The target was an HTH domain-containing protein from Cyanophyceae.

Target sequence: MSRHLERLLQLDTLIRSNQRYTAGGLALAVERSDRTVRSDLAFLRDRLNAPLLYSKTKGYHYTDPDWRLPSITLTLFNHSGQRKIITLA

Starting minibinder sequence: SREDERELRRLIRELERLLERERHEGNRRVIRELIDSFESSFRRAVRDGDEQEIGVLIFLAFAAIEAVENQ

Predicted complex (target, then binder):
């Protein structure tokens, strides 16, 4: 899994956890710099249309809890010939 | 942006490399259709100046590569 994709998935999970994360708290949790995490948060908000907001009461959170990362679903066959349905995002 | 366009082209080429290595004909068809879909959506997004769509496509291309690599 690409490091950028993995990090965006981790951030999405942490934001949905409602643990009142600041950008610094998120950076500690994913073991990256504040600058990197702020860039990732901007990518979520500006490029993926995440309804991302910060407030002192809630930390980083989605104002629409039903919003989800874009996803892709593929049907592939493994080495054993078994059909696998793979959904990523 | 020009950087985003270069990144998406790089990711599509990665899918093409994965297609070259794929031996299962059903999987080859899925990957081929996926590449065609990304190329079509990319051309539309560039034509329309839709920078948000290019960002979505970059994210989805990363996800597609992961799905194909982990079969």
């Amino acid at each position: 899994m690409s490091r950028h994709l993995e990090r965006l998935l981790q951030l999405d999970t942490l934001i949905r956890s409602n643990q009142r994360y600041t950008a610094g708290g998120l950076a500690l949790a994913v073991e990256r710099s504040d600058r990197t995490v702020r860039s990732d948060l901007a990518f979520l908000r500006d490029r993926l249309n995440a309804p991302l907001l910060y407030s002192k009461t809630k930390g980083y959170h989605y104002t629409d809890p039903d919003w989800r990362l874009p996803s892709i679903t593929l049907t592939l066959f493994n080495h054993s010939g078994q059909r696998k349905i793979i959904t990523l995002a | 942006s020009r950087e985003d366009e270069r990144e998406l082209r790089r990711l599509i080429r990665e899918l093409e490399r994965l297609l070259e290595r794929e031996r299962h004909e059903g999987n080859r068809r899925v990957i081929r259709e996926l590449i065609d879909s990304f190329e079509s959506s990319f051309r539309r997004a560039v034509r329309d100046g839709d920078e948000q769509e290019i960002g979505v496509l970059i994210f989805l291309a990363f996800a597609a590569i992961e799905a194909v690599e982990n079969q």

All structures and binding changes described here were predicted by computer rather than measured in the laboratory.

## Mutant 1: Phe59→His

For the Phe59→His mutant, predicted binding was on par with that of the parent sequence, the best design so far. In the binder's third helix, Phe59 had packed against target Leu5, Leu8, Leu48, Leu69, Pro70 and Ala89. Histidine kept only Leu48, Pro70 and Ala89, but added a hydrogen bond to the Pro70 backbone, which may have offset the lost packing. Phenylalanine was retained.

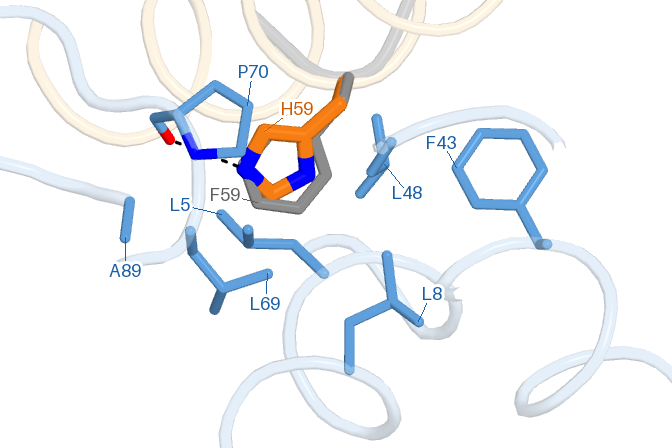
Phe59→His beside target Leu5, Leu48, Pro70 and Ala89, with the old side chain gray, the new one orange and target residues blue. Only one of the repeated predictions is pictured each time, with dashes for its possible hydrogen bonds; the text goes by what most predictions agree on, which may be fewer bonds.

## Mutant 2: Ala63→Lys

The Ala63→Lys change brought a large predicted regression from the parent sequence. Ala63, one helical turn from Phe59, had rested against target Leu88. With lysine, the binder could not be placed reliably, so no new contacts could be read. A charged amine was probably hard to accommodate in such hydrophobic surroundings, and the change was dropped.

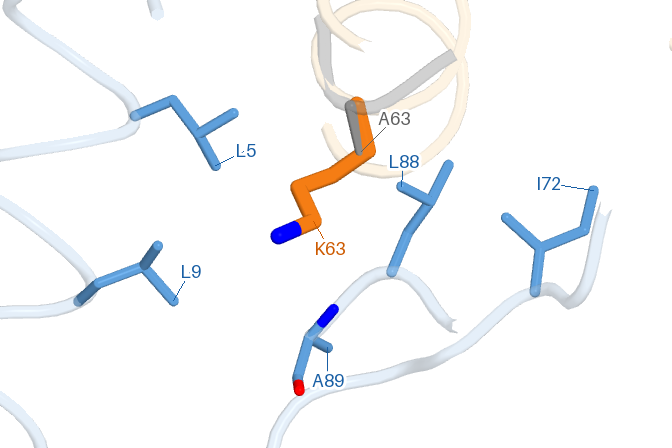
Ala63→Lys near target Leu5, Ile72 and Leu88.

## Mutant 3: Gln71→Asn

The predicted consequence of Gln71→Asn was strengthened binding. Gln71, the binder's last residue, had packed against target Leu76. Asparagine preserved that contact and added a hydrogen bond to the backbone of target Phe77. Being one methylene shorter, it may have held its amide at a better distance from the target strand. This mutant became the parent sequence.

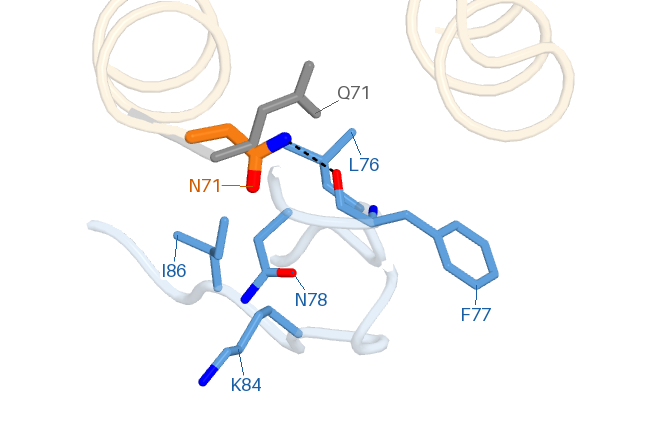
Gln71→Asn with target Leu76 and Phe77.

## Mutant 4: Ala63→Tyr

With Ala63→Tyr, the modelled binder appeared to bind less tightly. Whereas alanine had touched only target Leu88, tyrosine also reached Leu5, Ile72, Ile86 and Thr87, and hydrogen-bonded to the backbones of Thr87 and Leu88. However, binder Phe59 lost target Ala89, binder Glu66 lost target Leu5, and binder Glu51 lost a salt bridge to target Arg47. The large, rigid ring may have made its contacts at the expense of the overall fit. Alanine stayed.

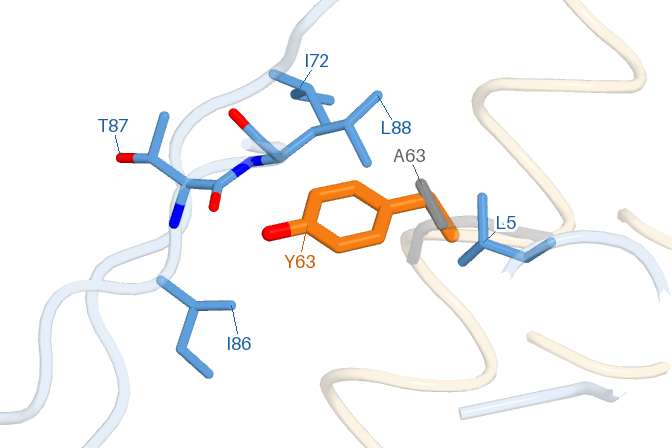
Ala63→Tyr among target Leu5, Ile72, Ile86, Thr87 and Leu88.

## Mutant 5: Gln52→Asn

Computationally, the Gln52→Asn mutant bound comparably to the parent sequence. Near the start of the third helix, Gln52 had only grazed target Asp46, Arg47 and Asn49 in the parent's model. Asparagine formed a hydrogen bond to Asn49. Such a bond at a polar edge may gain little, because it replaces bonds to water. The change was not kept.

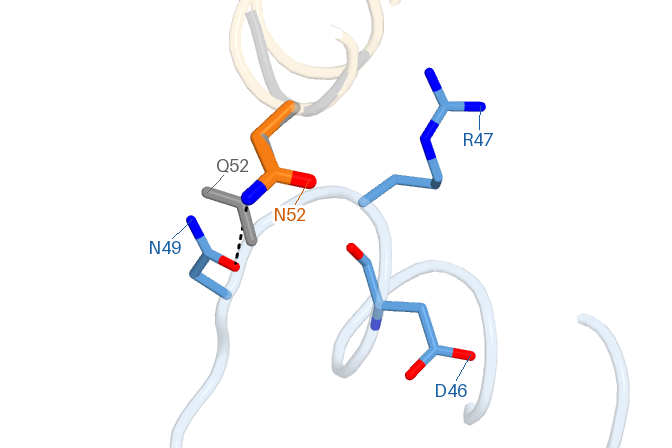
Gln52→Asn near target Asp46, Arg47 and Asn49.

## Mutant 6: Glu66→Val

The Glu66→Val mutant was expected to bind about as well as the parent sequence. Glu66, late in the third helix, had packed against target Met1, Leu5 and Leu88. Valine kept both leucines and exchanged Met1 for Ser2. This suggested that the carbon portion of glutamate did the packing and that its charge was dispensable. Glu66 remained.

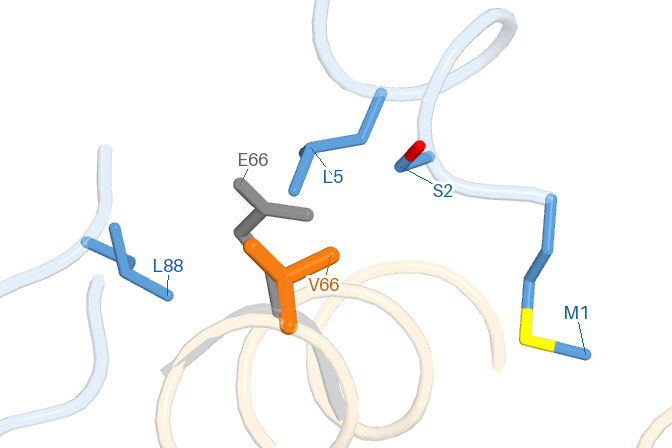
Glu66→Val with target Met1, Ser2, Leu5 and Leu88.

## Mutant 7: Asn27→Arg

Asn27→Arg registered as a steep decline in predicted binding. In the second helix, Asn27 had packed against target Leu76 and Phe77 and hydrogen-bonded to the Phe77 backbone. Arginine kept the Phe77 interactions but lost Leu76. Binder Asn71 also left Leu76, for target Lys84 and Ile86, and binder Glu51 lost its bonds to target Arg47. The long side chain seemed to disturb a closely fitted site, and it was discarded.

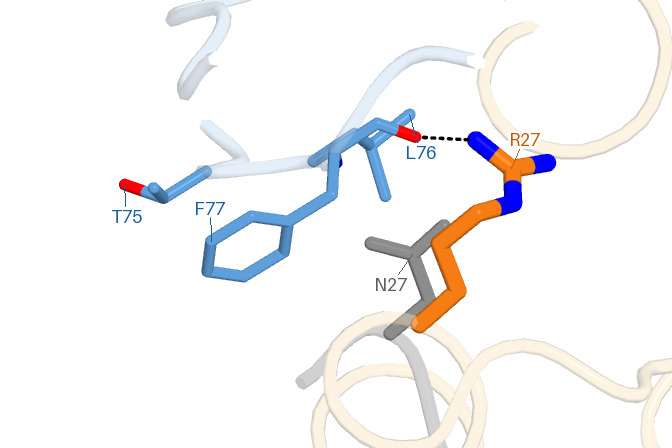
Asn27→Arg beside target Leu76 and Phe77.

## Mutant 8: Phe62→Pro

Phe62→Pro preserved predicted binding. Phe62 had merely brushed target His4 and Leu5, and proline did the same with Ser2 and Leu5. Nearby, binder Leu60 gained target Ile72, while binder Glu66 lost target Leu5 and Leu88. The aromatic ring apparently contributed little, although proline usually destabilizes the middle of a helix, a cost this comparison might have missed. The change was not adopted.

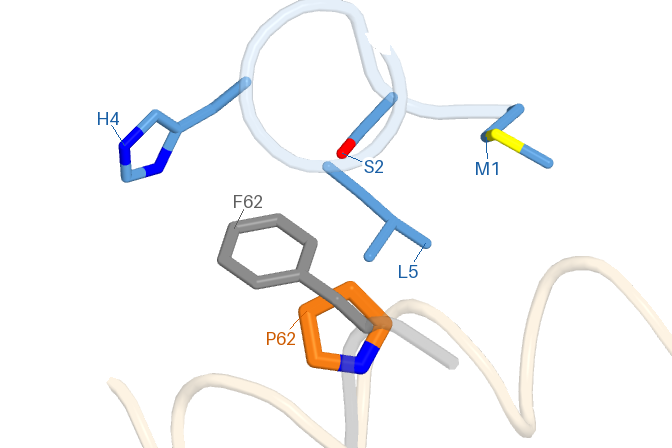
Phe62→Pro near target Ser2, His4 and Leu5.

## Mutant 9: Ala67→Met

With Ala67→Met, the binder was predicted to hold the target more tightly. Near the end of the third helix, Ala67 had reached only target Leu88. Methionine extended across Ile72, Leu74, Ile86, Thr87 and Leu88, and binder Leu60 also gained Ile72. The larger nonpolar side chain probably covered hydrophobic strand surface that alanine had left open. The change was carried forward.

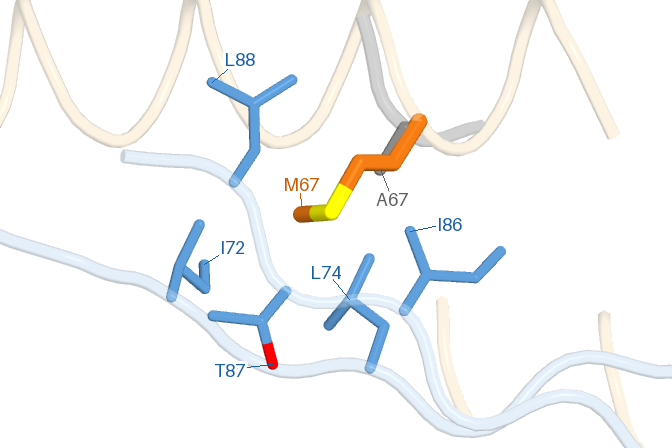
Ala67→Met against target Ile72, Leu74, Ile86, Thr87 and Leu88.

## Mutant 10: Asn27→Gln

In the calculation, the Asn27→Gln mutant compared unfavorably with the parent sequence. Glutamine kept the hydrogen bond to the target Phe77 backbone but lost asparagine's packing against Leu76 and Phe77. Binder Val30 moved from target Leu76 to Phe77, and binder Met67 lost target Ile72. Since the amide group was unchanged, the extra length was the likely problem. Asn27 was retained.

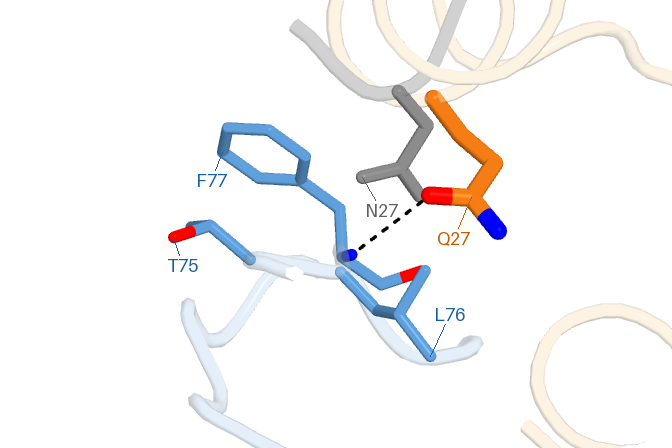
Asn27→Gln beside target Leu76 and Phe77.

## Mutant 11: Asn27→Met

For Asn27→Met, expected binding was far weaker than that of the parent sequence. Methionine, which has no side-chain hydrogen bond donor, made no lasting target contact, and the binder shifted position. Binder His24 lost target Phe77, and binder Phe62 lost target Ser2 and Leu5. Together, the three replacements suggested that position 27 needed both the short reach and the amide of asparagine. The change was rejected.

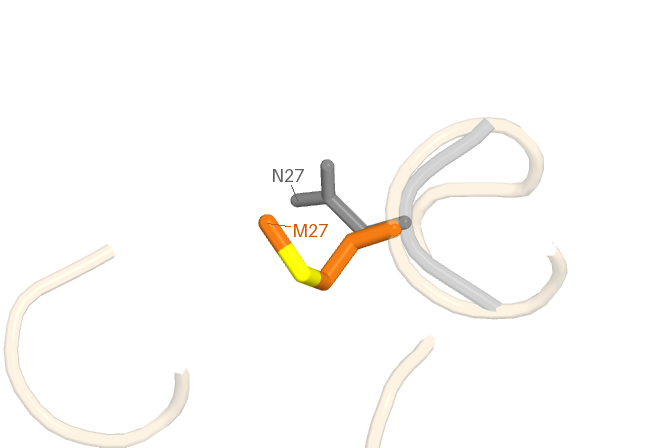
Asn27→Met with the old binder overlaid on the new pose and no target residue close enough to draw.

## Mutant 12: Val68→Leu

Val68→Leu made no clear difference to predicted binding. At the end of the third helix, Val68 had lain just within reach of target Leu74 and Leu76, and leucine packed against both. The pairing was chemically suitable, so the contacts did not explain the absence of a gain. Valine was kept.

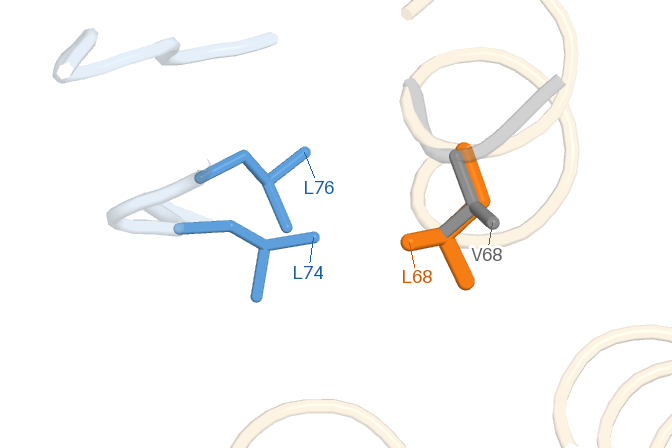
Val68→Leu with target Leu74 and Leu76.

## Mutant 13: Asp4→Ser, Ala64→Leu and Glu66→Asp

The predicted consequence of combining Asp4→Ser, Ala64→Leu and Glu66→Asp was greatly weakened binding. In the first helix, serine gave up the salt bridge from Asp4 to target Arg47. Leu64 packed against target Leu74, which alanine had only skimmed. Asp66 touched target Ser2 and Leu5 but lost glutamate's contacts with Leu88 and Met1, including a hydrogen bond to the Met1 backbone. Binder Val30 also lost target Leu76. No single change could be blamed, and all three were dropped.

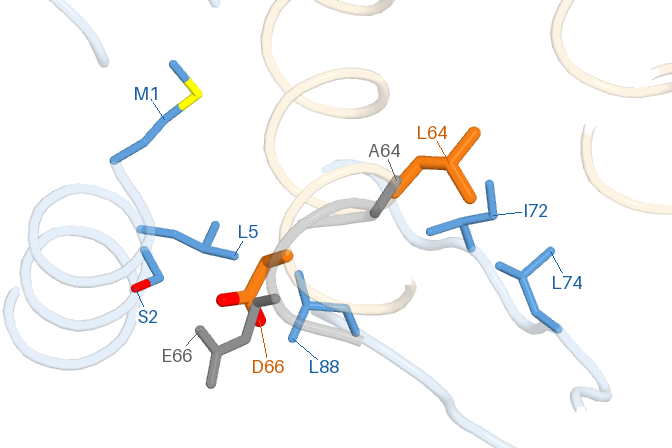
Glu66→Asp and Ala64→Leu near target Met1, Leu5, Leu74 and Leu88.

## Mutant 14: Ala63→Gly

With Ala63→Gly, the modelled binder appeared to bind just as tightly. Removing the methyl group left only glancing contact with target Leu5 and Leu88. Binder Phe59 traded target Ala89 for Leu88, which binder Glu66 lost. Alanine's small contact therefore seemed to be worth little. The parent sequence was unchanged.

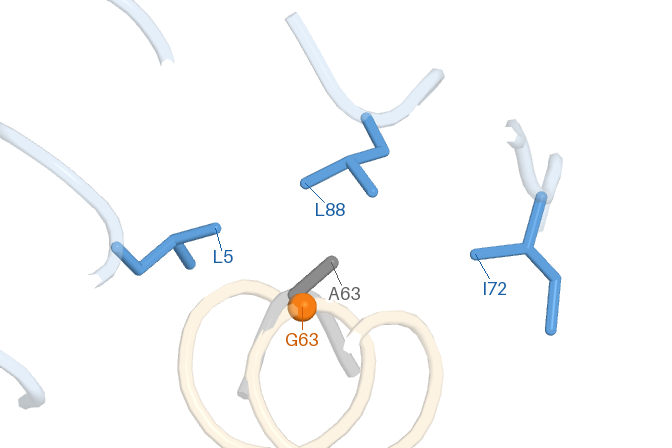
Ala63→Gly near target Leu5, Ile72 and Leu88.

## Mutant 15: Met67→Ile

Computationally, the Met67→Ile mutant bound more favorably than the parent sequence. Isoleucine kept target Leu74, Ile86 and Leu88 but gave up Ile72 and Thr87, and binder Leu60 also lost Ile72. These losses did not explain the gain. Possibly the branched side chain fitted more snugly, or had less flexibility to surrender on binding. This mutant became the parent sequence.

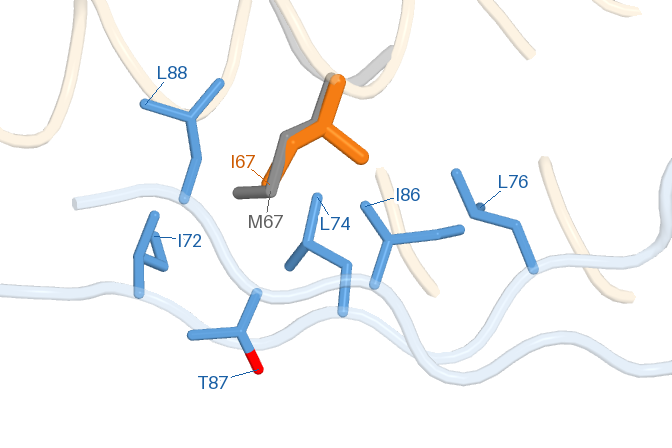
Met67→Ile against target Leu74, Ile86 and Leu88.

## Mutant 16: Ala63→Leu, Ala64→Ser and Glu66→Phe

With Ala63→Leu, Ala64→Ser and Glu66→Phe together, expected binding matched that of the parent sequence. Leu63 added target Leu5, Ser71, Ile72 and Ala89 to alanine's contact with Leu88. Ser64, like alanine, scarcely met the target. Phe66 packed against target Leu5 and Leu88 but lost the packing and hydrogen bond to Met1. Gains and losses may have cancelled, and the set was not kept.

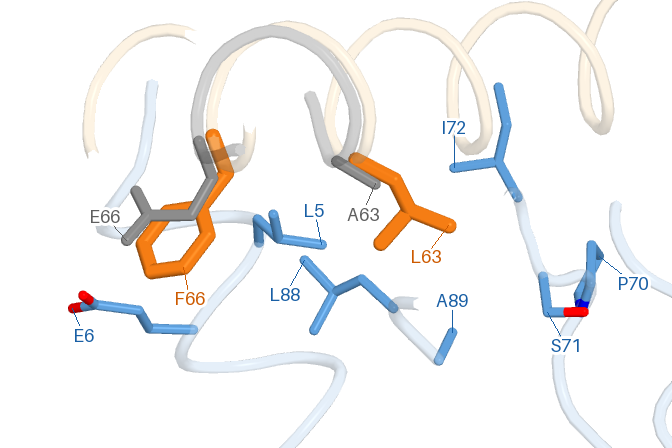
Ala63→Leu and Glu66→Phe among target Leu5, Ser71, Ile72, Leu88 and Ala89.

## Mutant 17: Glu33→Gln, Phe62→Met and Ala63→Leu

The combination of Glu33→Gln, Phe62→Met and Ala63→Leu was a predicted improvement on the parent sequence. Position 33, in the second helix, made no persistent target contact before or after. Met62 kept target Leu5 but lost Ser2, while Leu63 again spread from target Leu88 to Leu5, Ser71, Ile72 and Ala89. Binder Glu66 gained target Leu5, although binder Glu51 lost target Arg47 and binder Val56 lost target Pro70. Leucine's wider hydrophobic packing was a plausible contributor, but it was never tested alone. All three changes were carried forward.

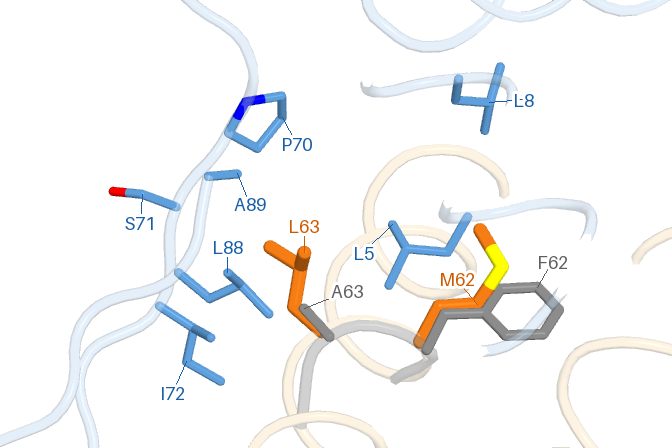
Ala63→Leu and Phe62→Met among target Leu5, Ser71, Ile72, Leu88 and Ala89.

## Mutant 18: Phe59→Tyr

Phe59→Tyr weakened predicted binding. Tyrosine kept phenylalanine's contacts with target Leu5, Leu8, Leu48, Leu69 and Pro70, but lost Ala89. Unlike the smaller histidine, it gained no hydrogen bond, so its hydroxyl may have been left crowded or unpaired among nonpolar residues. Phe59 was retained.

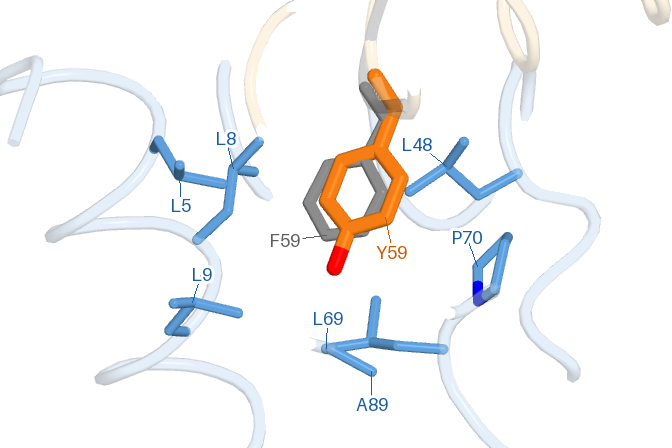
Phe59→Tyr among target Leu5, Leu8, Leu48, Leu69, Pro70 and Ala89.

## The resulting design

Mutant 17 was the best design overall, with a confidently modelled interface and far better predicted binding than the starting sequence. It carried Glu33→Gln, Phe62→Met, Ala63→Leu, Ala67→Ile and Gln71→Asn.

Final sequence: SREDERELRRLIRELERLLERERHEGNRRVIRQLIDSFESSFRRAVRDGDEQEIGVLIFLAMLAIEIVENN

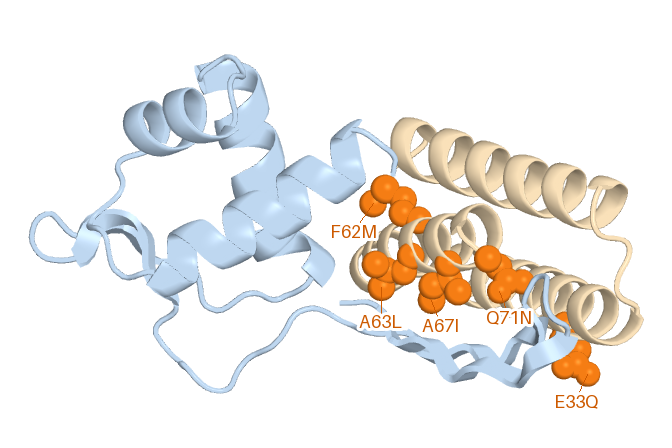
The final complex, with the target pale blue, the binder pale orange and side chains that differ from the start as orange spheres.

## What the target wanted from a binder

The predictions favored a hydrophobic face on the binder's third helix. Phe59 sat among target Leu5, Leu8, Leu48, Leu69 and Pro70, where histidine was tolerated but tyrosine was not favored. Position 67 preferred a sizeable nonpolar side chain against target Leu74, Ile86 and Leu88, with isoleucine ahead of methionine and both ahead of alanine. Between them, position 63 accepted glycine, alanine or, alongside other changes, leucine.

At target Leu76 and Phe77, the predictions favored short amides. Binder Asn27 and Asn71 each combined packing with a hydrogen bond to the Phe77 backbone, and both outperformed glutamine. Binder positions 52, 62, 66 and 68 tolerated the single changes tried. The salt bridge from binder Asp4 to target Arg47 persisted in the final design, though its value was never isolated.

The changes to avoid, on these predictions, were longer side chains at binder position 27, lysine or tyrosine at 63, tyrosine at 59, and the combination of Ser4, Leu64 and Asp66.